The target is a bacterial gamma carbonic anhydrase family protein.

Target sequence: MPAARRPLPGARRPVPGARCPLPGARCPLPGARCPVPGYNHPFMLRPYRGQWPQLDASVFIDQSAQVIGDVTIGPESSVWMNCVVRGDVHHIRIGAQSNVQDGTIVHVMRGTHPTTIGDKVTIGHGCLIHGCTIDDRCLIGMGAIVLNGAVIGADSIVAAGTLVTERTVVPPRSLVMGSPGKVRRELTDAEVASILDYAARYVGYRLDYMAPEDSRG

Starting binder sequence: MNLEELEKLVEKAFKKIKELIEENDIEGSIEELRKLKKEIEEKGLKVLNLFIQFLSKKERRGLVVVEFPDGEQEEIIVFLEKNEPIQIESYPER

Here is the predicted structure of the unmutated complex.
Amino acid sequence: MPAARRPLPGARRPVPGARCPLPGARCPLPGARCPVPGYNHPFMLRPYRGQWPQLDASVFIDQSAQVIGDVTIGPESSVWMNCVVRGDVHHIRIGAQSNVQDGTIVHVMRGTHPTTIGDKVTIGHGCLIHGCTIDDRCLIGMGAIVLNGAVIGADSIVAAGTLVTERTVVPPRSLVMGSPGKVRRELTDAEVASILDYAARYVGYRLDYMAPEDSRG
Amino acid sequence: MNLEELEKLVEKAFKKIKELIEENDIEGSIEELRKLKKEIEEKGLKVLNLFIQFLSKKERRGLVVVEFPDGEQEEIIVFLEKNEPIQIESYPER
Repeated sequence: MPAARRPLPGARRPVPGARCPLPGARCPLPGARCPVPGYNHPFMLRPYRGQWPQLDASVFIDQSAQVIGDVTIGPESSVWMNCVVRGDVHHIRIGAQSNVQDGTIVHVMRGTHPTTIGDKVTIGHGCLIHGCTIDDRCLIGMGAIVLNGAVIGADSIVAAGTLVTERTVVPPRSLVMGSPGKVRRELTDAEVASILDYAARYVGYRLDYMAPEDSRG
Repeated sequence: MNLEELEKLVEKAFKKIKELIEENDIEGSIEELRKLKKEIEEKGLKVLNLFIQFLSKKERRGLVVVEFPDGEQEEIIVFLEKNEPIQIESYPER
């Protein structure tokens, strides 16, 4: 007889395959359902004050990410592992074919600074994107920080680890580097093309993660 | 339309969506989601969220959140598990 055969009345952590301690309910697992009214299911999408994220049907969001409130995400975009996209005290708008990579936090400044991210934008791992505008076809290198009121002009690269300070306006087609970030030069045609390649790659990656079977790794 | 009618519409659509996902026709499943959204809107409801959560290769959940003309909101969860019939649960606003 397993030691678990002595379940007691009251709150008890369910084990896989065990019955929920409430009469007639099933054990809640990550992604499982419980018939108890008012139970908060473990969805990565949450409303804030009645506002739900508005996601195109083609969007991928990993189960470990959190997308909250007044957030709009356009077609073929993706939000990856352990991201937080929190549109609670202002709105967040993300365009089409954009990707927010692992560990990135996207937030806003109450009442003053929404965050907008354009089409075909790549935001690398572990970024802090806060109250800013990132125009179309930008690459934000991993670990970059982009602060309130900053504007990253289209077709630009923010190098890994760059700190883009408040209200910095980056012209289109710029390479930005440093802490504090400075425009170093214009991008080459090859660099602009690479931004499009990164975005296209993630459009494909999202489909791989949406697929039911991983028969080819 | 009322909640019961909505649940039947959602169930019918997600049965087809489940088949398409199982055939690895992800693009087809997306098109059926778009069709469902349009169909719900044509019935006079506001679609606040319509999404499929990908929990694993075998487990998916549909989330349908609507607002009725009287302002009442309803959250519908569709359980899409391989080798299981579709199950639907509905919750009033949180």

All structures and binding outcomes here are computed predictions rather than measurements.

## Arg60 and Ile77

With methionine in place of the binder's Arg60 and tyrosine in place of Ile77, predicted binding is essentially unchanged. Methionine cannot reproduce arginine's hydrogen bonds to the target backbone at Met210 and Ala211, while position 77 trades the target's His41 for Pro9 as the binder shifts. The contacts don't explain why the losses cost so little. The starting design remains the baseline.

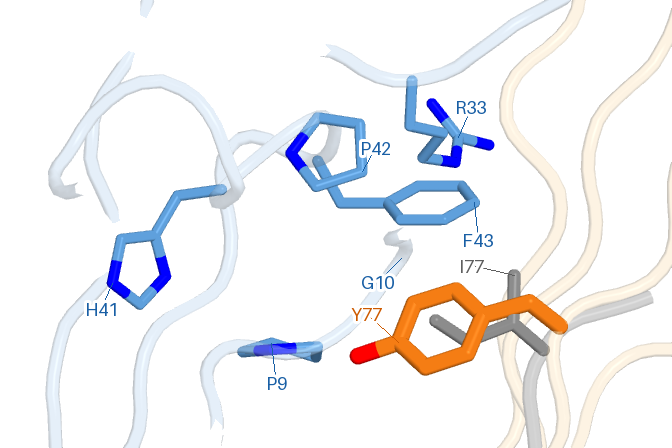
Tyrosine (orange) in place of Ile77 (gray), with target residues including Pro9 and His41 in blue. Each close-up shows one of several predicted models, with close polar atoms joined by dashes; the discussion ignores those that don't recur across predictions.

## Phe51

Tyrosine in place of Phe51 is predicted to boost binding. The ring, on the binder's first strand, stays nestled among the target's Met44, Leu45, Leu55 and Ile61, and its new hydroxyl hydrogen-bonds to the backbone of Val59 and Ile61. The gain probably comes from satisfying polar backbone groups within an otherwise greasy pocket. This variant becomes the baseline.

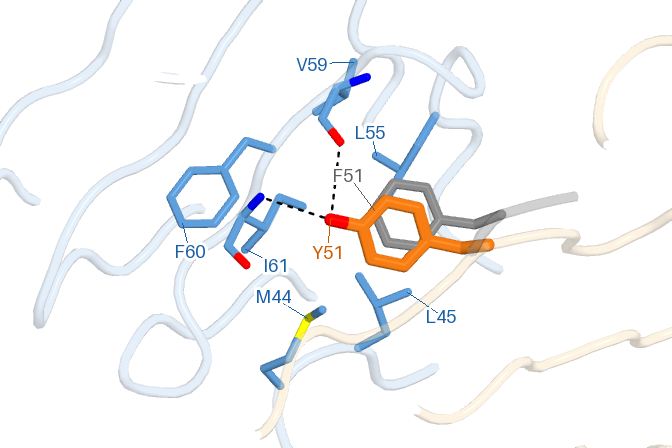
Tyrosine in place of Phe51, with the target's Leu45, Leu55, Val59 and Ile61.

## Tyr51 and Gln87

Methionine in place of Tyr51, together with tyrosine in place of Gln87, scores far below the baseline. Met51 still reaches the target's Leu45 and Leu55 but loses Met44, Ile61 and the backbone hydrogen bonds. Tyr87 only grazes the target's Pro35, where glutamine had no stable partner. A poorly filled pocket is the likeliest cause, although the substitutions are not tested separately. Both are dropped.

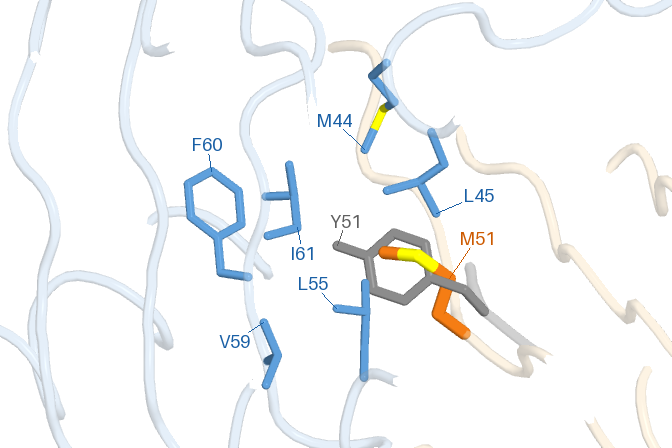
Methionine in place of Tyr51, with the target's Met44, Leu45, Leu55 and Ile61.

## Leu48 and Gln53

Predicted binding is reduced with threonine in place of Leu48 and alanine in place of Gln53. Leucine lies against the target's Trp52 and makes a backbone hydrogen bond to Gln54, whereas the smaller, more polar threonine merely brushes Pro53 and Gln54. Ala53 keeps glutamine's contacts with the target's Pro42 and Met44, so suspicion falls mainly on position 48. The baseline stands.

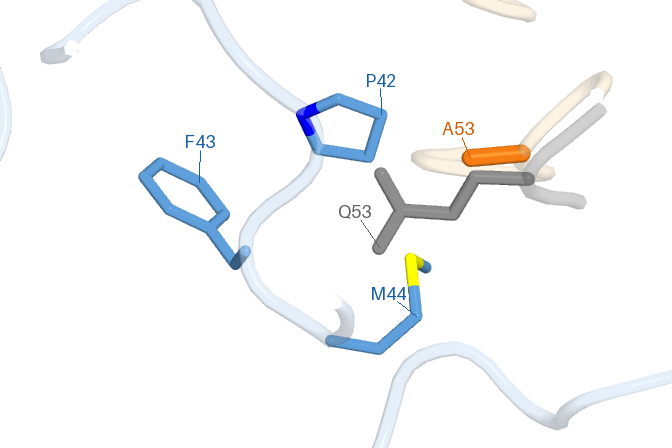
Alanine in place of Gln53, with the target's Pro42, Phe43 and Met44.

## Asn49 and Glu93

The calculation favors methionine in place of Asn49 combined with isoleucine in place of Glu93. Position 49 gives up a hydrogen bond to the backbone of the target's Pro53 and instead rests against that residue as well as Trp52. Position 93, previously unengaged, now lightly touches the same tryptophan. More nonpolar surface beside this aromatic ring may help, though the binder's Leu63 loses contact with it and neither substitution can take sole credit. Both join the baseline.

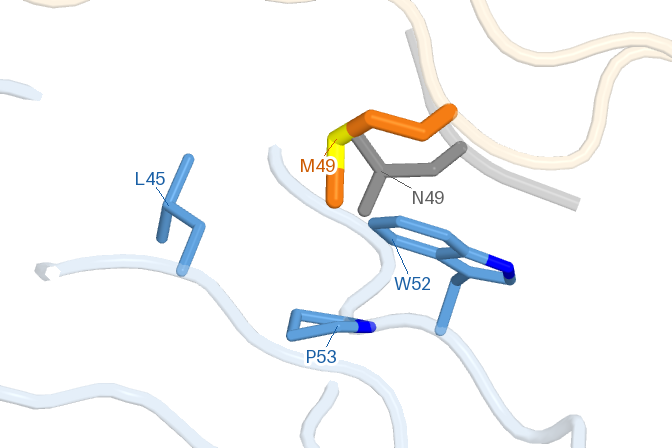
Methionine in place of Asn49, with the target's Leu45, Trp52 and Pro53.

## Asn24

Glycine in place of Asn24 scores about level with the baseline. Removing this loop side chain ends its contacts with the target's Pro212 and Ser215, and the binder repositions. Those contacts apparently contribute little, and the substitution is not kept.

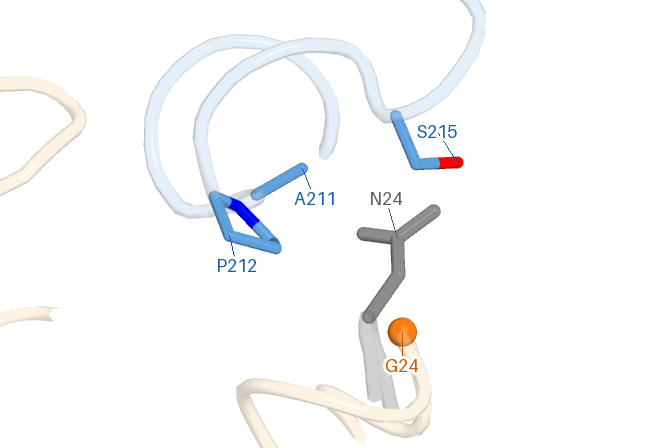
Glycine in place of Asn24, with the target's Ala211, Pro212 and Ser215.

## Lys57 and Arg60

A variant with isoleucine in place of Lys57 and lysine in place of Arg60 is disfavored by the calculation. The original pair hydrogen-bonds to the target backbone at Asp208, Met210 and Ala211, around the end of a helix, where exposed carbonyls suit positive side chains. Ile57 retains only a contact with the target's Glu213, and Lys60 just skims Met210 and Pro212. Weakening both positions at once may be the problem, and the baseline keeps its original pair.

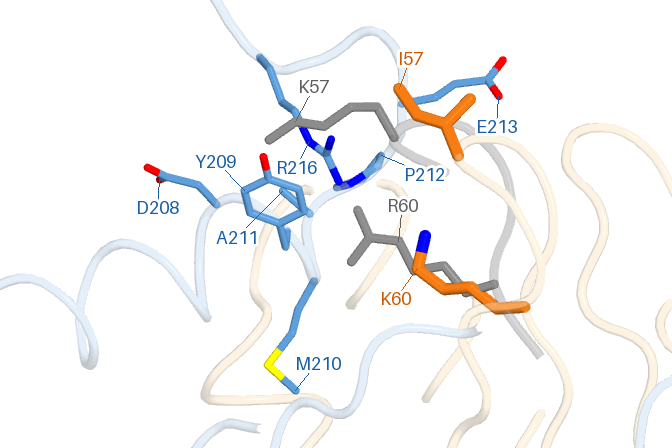
Isoleucine in place of Lys57 and lysine in place of Arg60, with the target's Asp208 through Glu213.

## Glu74

Aspartate in place of Glu74 leaves predicted binding about the same. Neither side chain has a lasting contact with the target, so shortening it while preserving the charge would be expected to matter little. Glu74 stays.

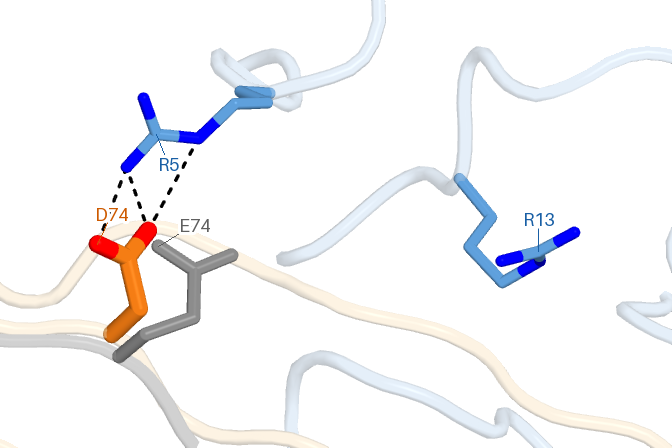
Aspartate in place of Glu74, with the target's Arg5 and Arg13.

## Ile26 and Gln87

Putting serine in place of Ile26 and phenylalanine in place of Gln87 is predicted to diminish binding. From the binder's second helix, isoleucine covers the target's Leu207, Met210 and Ala211, while serine scarcely reaches Leu207. Phe87 finds a new contact with the target's Arg19, but that seems insufficient to offset uncovering a hydrophobic patch. Neither substitution is carried forward.

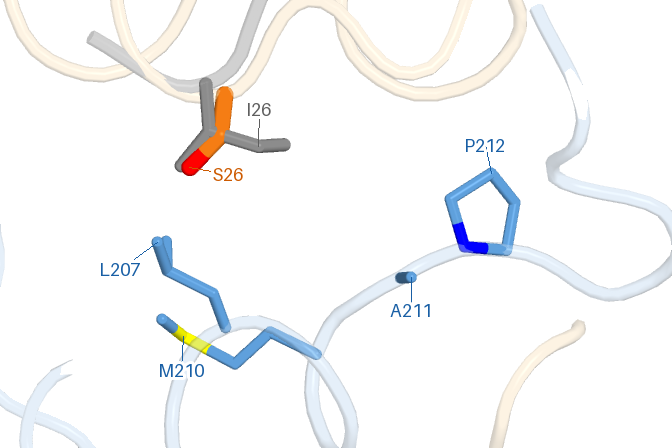
Serine in place of Ile26, with the target's Leu207, Met210 and Ala211.

## Leu33 and Phe79

With serine in place of Leu33 and valine in place of Phe79, the calculation shows no clear preference. Leucine's contact with the target's Ala57 dwindles to a light touch, and position 79 has no stable partner before or after. Leu33 therefore looks peripheral, a reminder that hydrophobic contacts differ in importance. The baseline is retained.

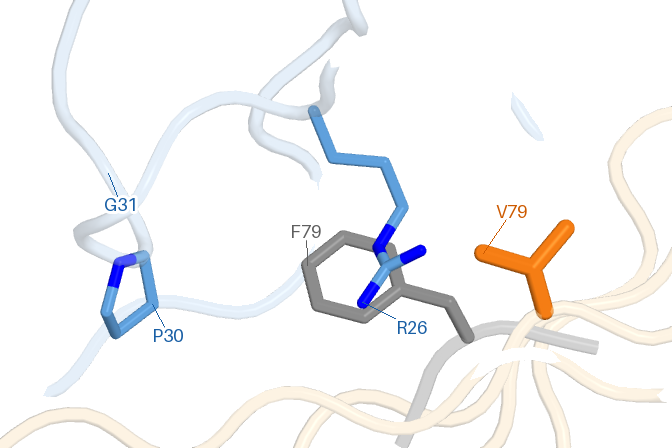
Valine in place of Phe79, with the target's Arg26, Pro30 and Gly31.

## Glu7 and Lys82

Predicted binding is effectively unchanged by arginine in place of Glu7 and phenylalanine in place of Lys82. Position 7 stays out of the interface. Position 82 exchanges glancing contacts with the target's Glu213 and Asp214 for a ring against Pro212. Aromatic rings often pair well with proline, but this exchange brings no evident advantage, and neither substitution is adopted.

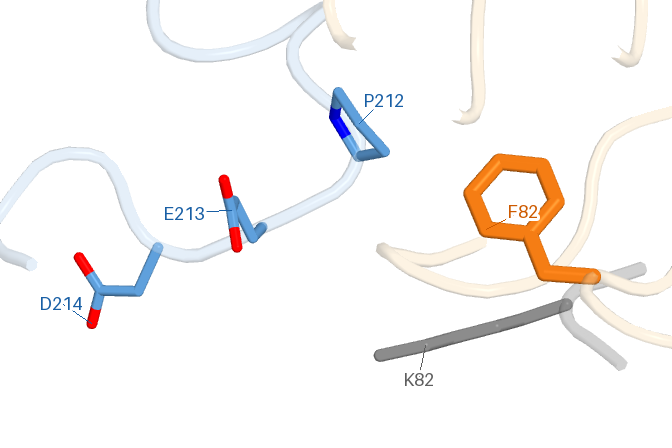
Phenylalanine in place of Lys82, with the target's Pro212, Glu213 and Asp214.

## Phe54 and Arg60

Leucine in place of Phe54, paired with methionine in place of Arg60, scores roughly even with the baseline, which stays as it is. Position 54 moves from the target's Phe60 and Met210 to Ala211 and Pro212. Met60 disengages, and the binder's Lys57 also loses its hydrogen bonds to the target's Asp208 and Ala211.

New contacts from Met49 and Tyr51 to the target's Leu45 and Met44, respectively, may compensate. In any case, the hydrogen bonds at the helix end appear dispensable in some arrangements.

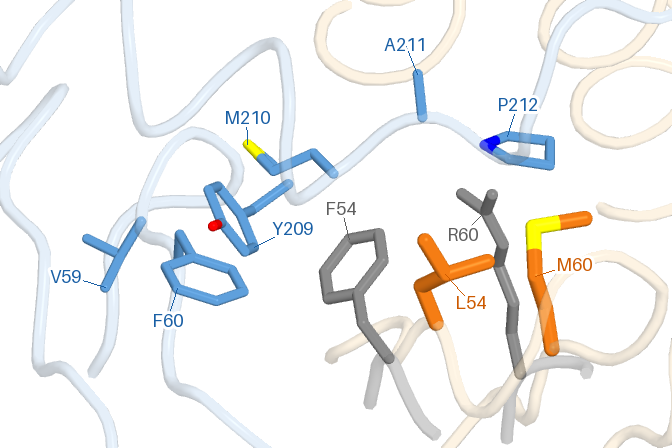
Leucine in place of Phe54 and methionine in place of Arg60, with the target's Phe60, Met210, Ala211 and Pro212.

## Phe54 and Lys82

Predicted binding is improved with proline in place of Phe54 and isoleucine in place of Lys82. Although smaller, proline preserves the contacts with the target's Phe60 and Met210, while position 82 loses its faint ones.

As the binder resettles, its Gln53 gains a hydrogen bond to the backbone of the target's Ile61, and its Gln53 and Leu55 both lean against the target's Gln63. Proline's restricted backbone may hold this stretch in a useful shape, though Ile82 could also contribute. Both substitutions enter the baseline.

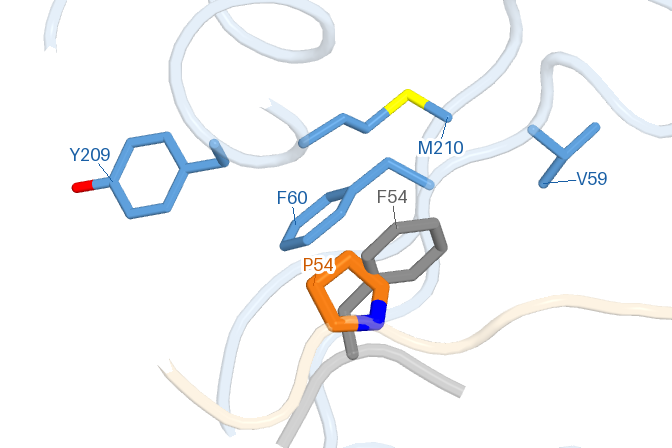
Proline in place of Phe54, with the target's Val59, Phe60, Tyr209 and Met210.

## Gln53 and Gln87

The variant carrying aspartate in place of Gln53 and tyrosine in place of Gln87 scores below the baseline. Position 53 leaves the target's Ile61 and Gln63 for Phe43, and position 87 remains unengaged. The binder's Tyr51 also loses its hydrogen bond to the target's Val59, and Pro54 parts from the target's Met210. Aspartate is shorter than glutamine and lacks its hydrogen-bond donor, which plausibly unsettles the strand. The variant is set aside.

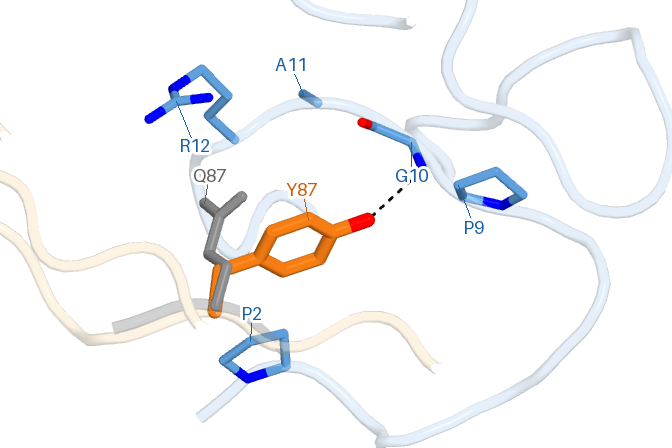
Tyrosine in place of Gln87, with the old binder overlaid on the new pose and the target's Pro2, Pro9 and Arg12 shown.

## Ile30 and Met49

Methionine in place of Ile30 with valine in place of Met49 is strongly disfavored by the calculation. Met30 meets the same target residues as isoleucine: Ala57, Ser58 and Met210. Val49 keeps the target's Trp52 but loses Leu45 and Leu55, which methionine reaches in this baseline, and the binder's Tyr51 no longer rests against the target's Ile61. Valine's short reach is the more visible explanation, but Met30 may also help displace the binder. Neither is kept.

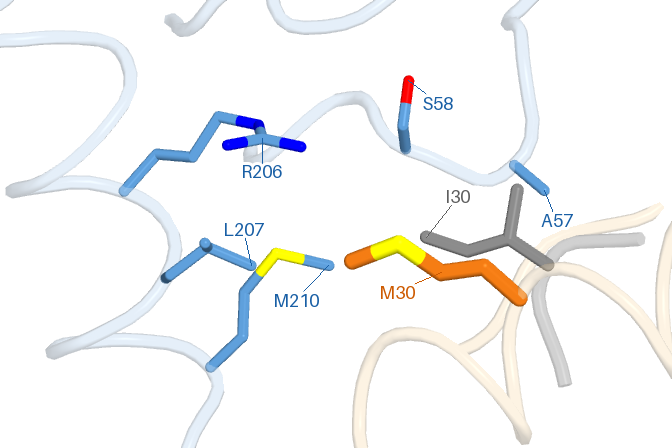
Methionine in place of Ile30, with the target's Ala57, Ser58 and Met210.

## What this target wants

The best design overall scores far above the start and has a confidently predicted interface. It carries the substituted residues Met49, Tyr51, Pro54, Ile82 and Ile93.

Final binder sequence: MNLEELEKLVEKAFKKIKELIEENDIEGSIEELRKLKKEIEEKGLKVLMLYIQPLSKKERRGLVVVEFPDGEQEEIIVFLEINEPIQIESYPIR

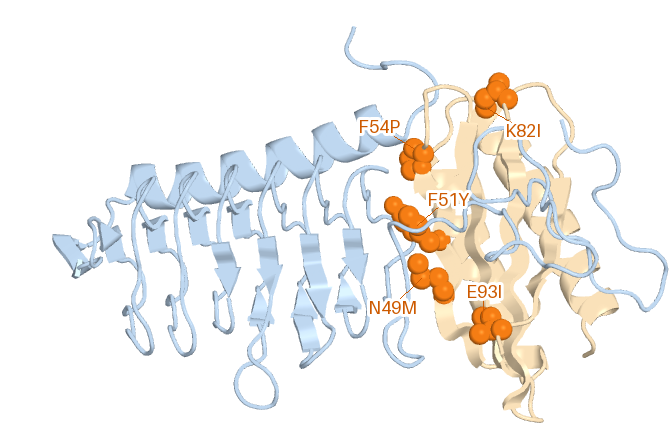
The final complex, with the target in pale blue, the binder in pale orange and the side chains that differ from the start as orange spheres.

The predictions favor a first strand that combines hydrophobic contact with hydrogen bonds to the target's backbone. The clearest evidence is for Tyr51, the only gain isolated by a single substitution: its ring sits among the target's Leu45, Leu55 and Ile61 while its hydroxyl engages the backbone. Paired substitutions suggest leucine at 48 and a long nonpolar side chain at 49 beside the target's Trp52, a hydrogen-bonding glutamine at 53, and proline at 54 against the target's Phe60 and Met210.

Beyond that strand, the favored designs cover the target's Leu207 and Met210 patch with Ile26 and Ile30. They also offer Lys57 and Arg60 to the end of the target's helix, although methionine is tolerated at 60. Binder positions 7, 24, 33, 74 and 79 appear forgiving.

The calculation disfavors variants that remove the ring at 51, put short branched residues at 48 or 49, shrink Ile26 to serine, place aspartate at 53, or replace Lys57 and Arg60 together. Each of these warnings comes from paired substitutions, so the blame on any single position remains an inference.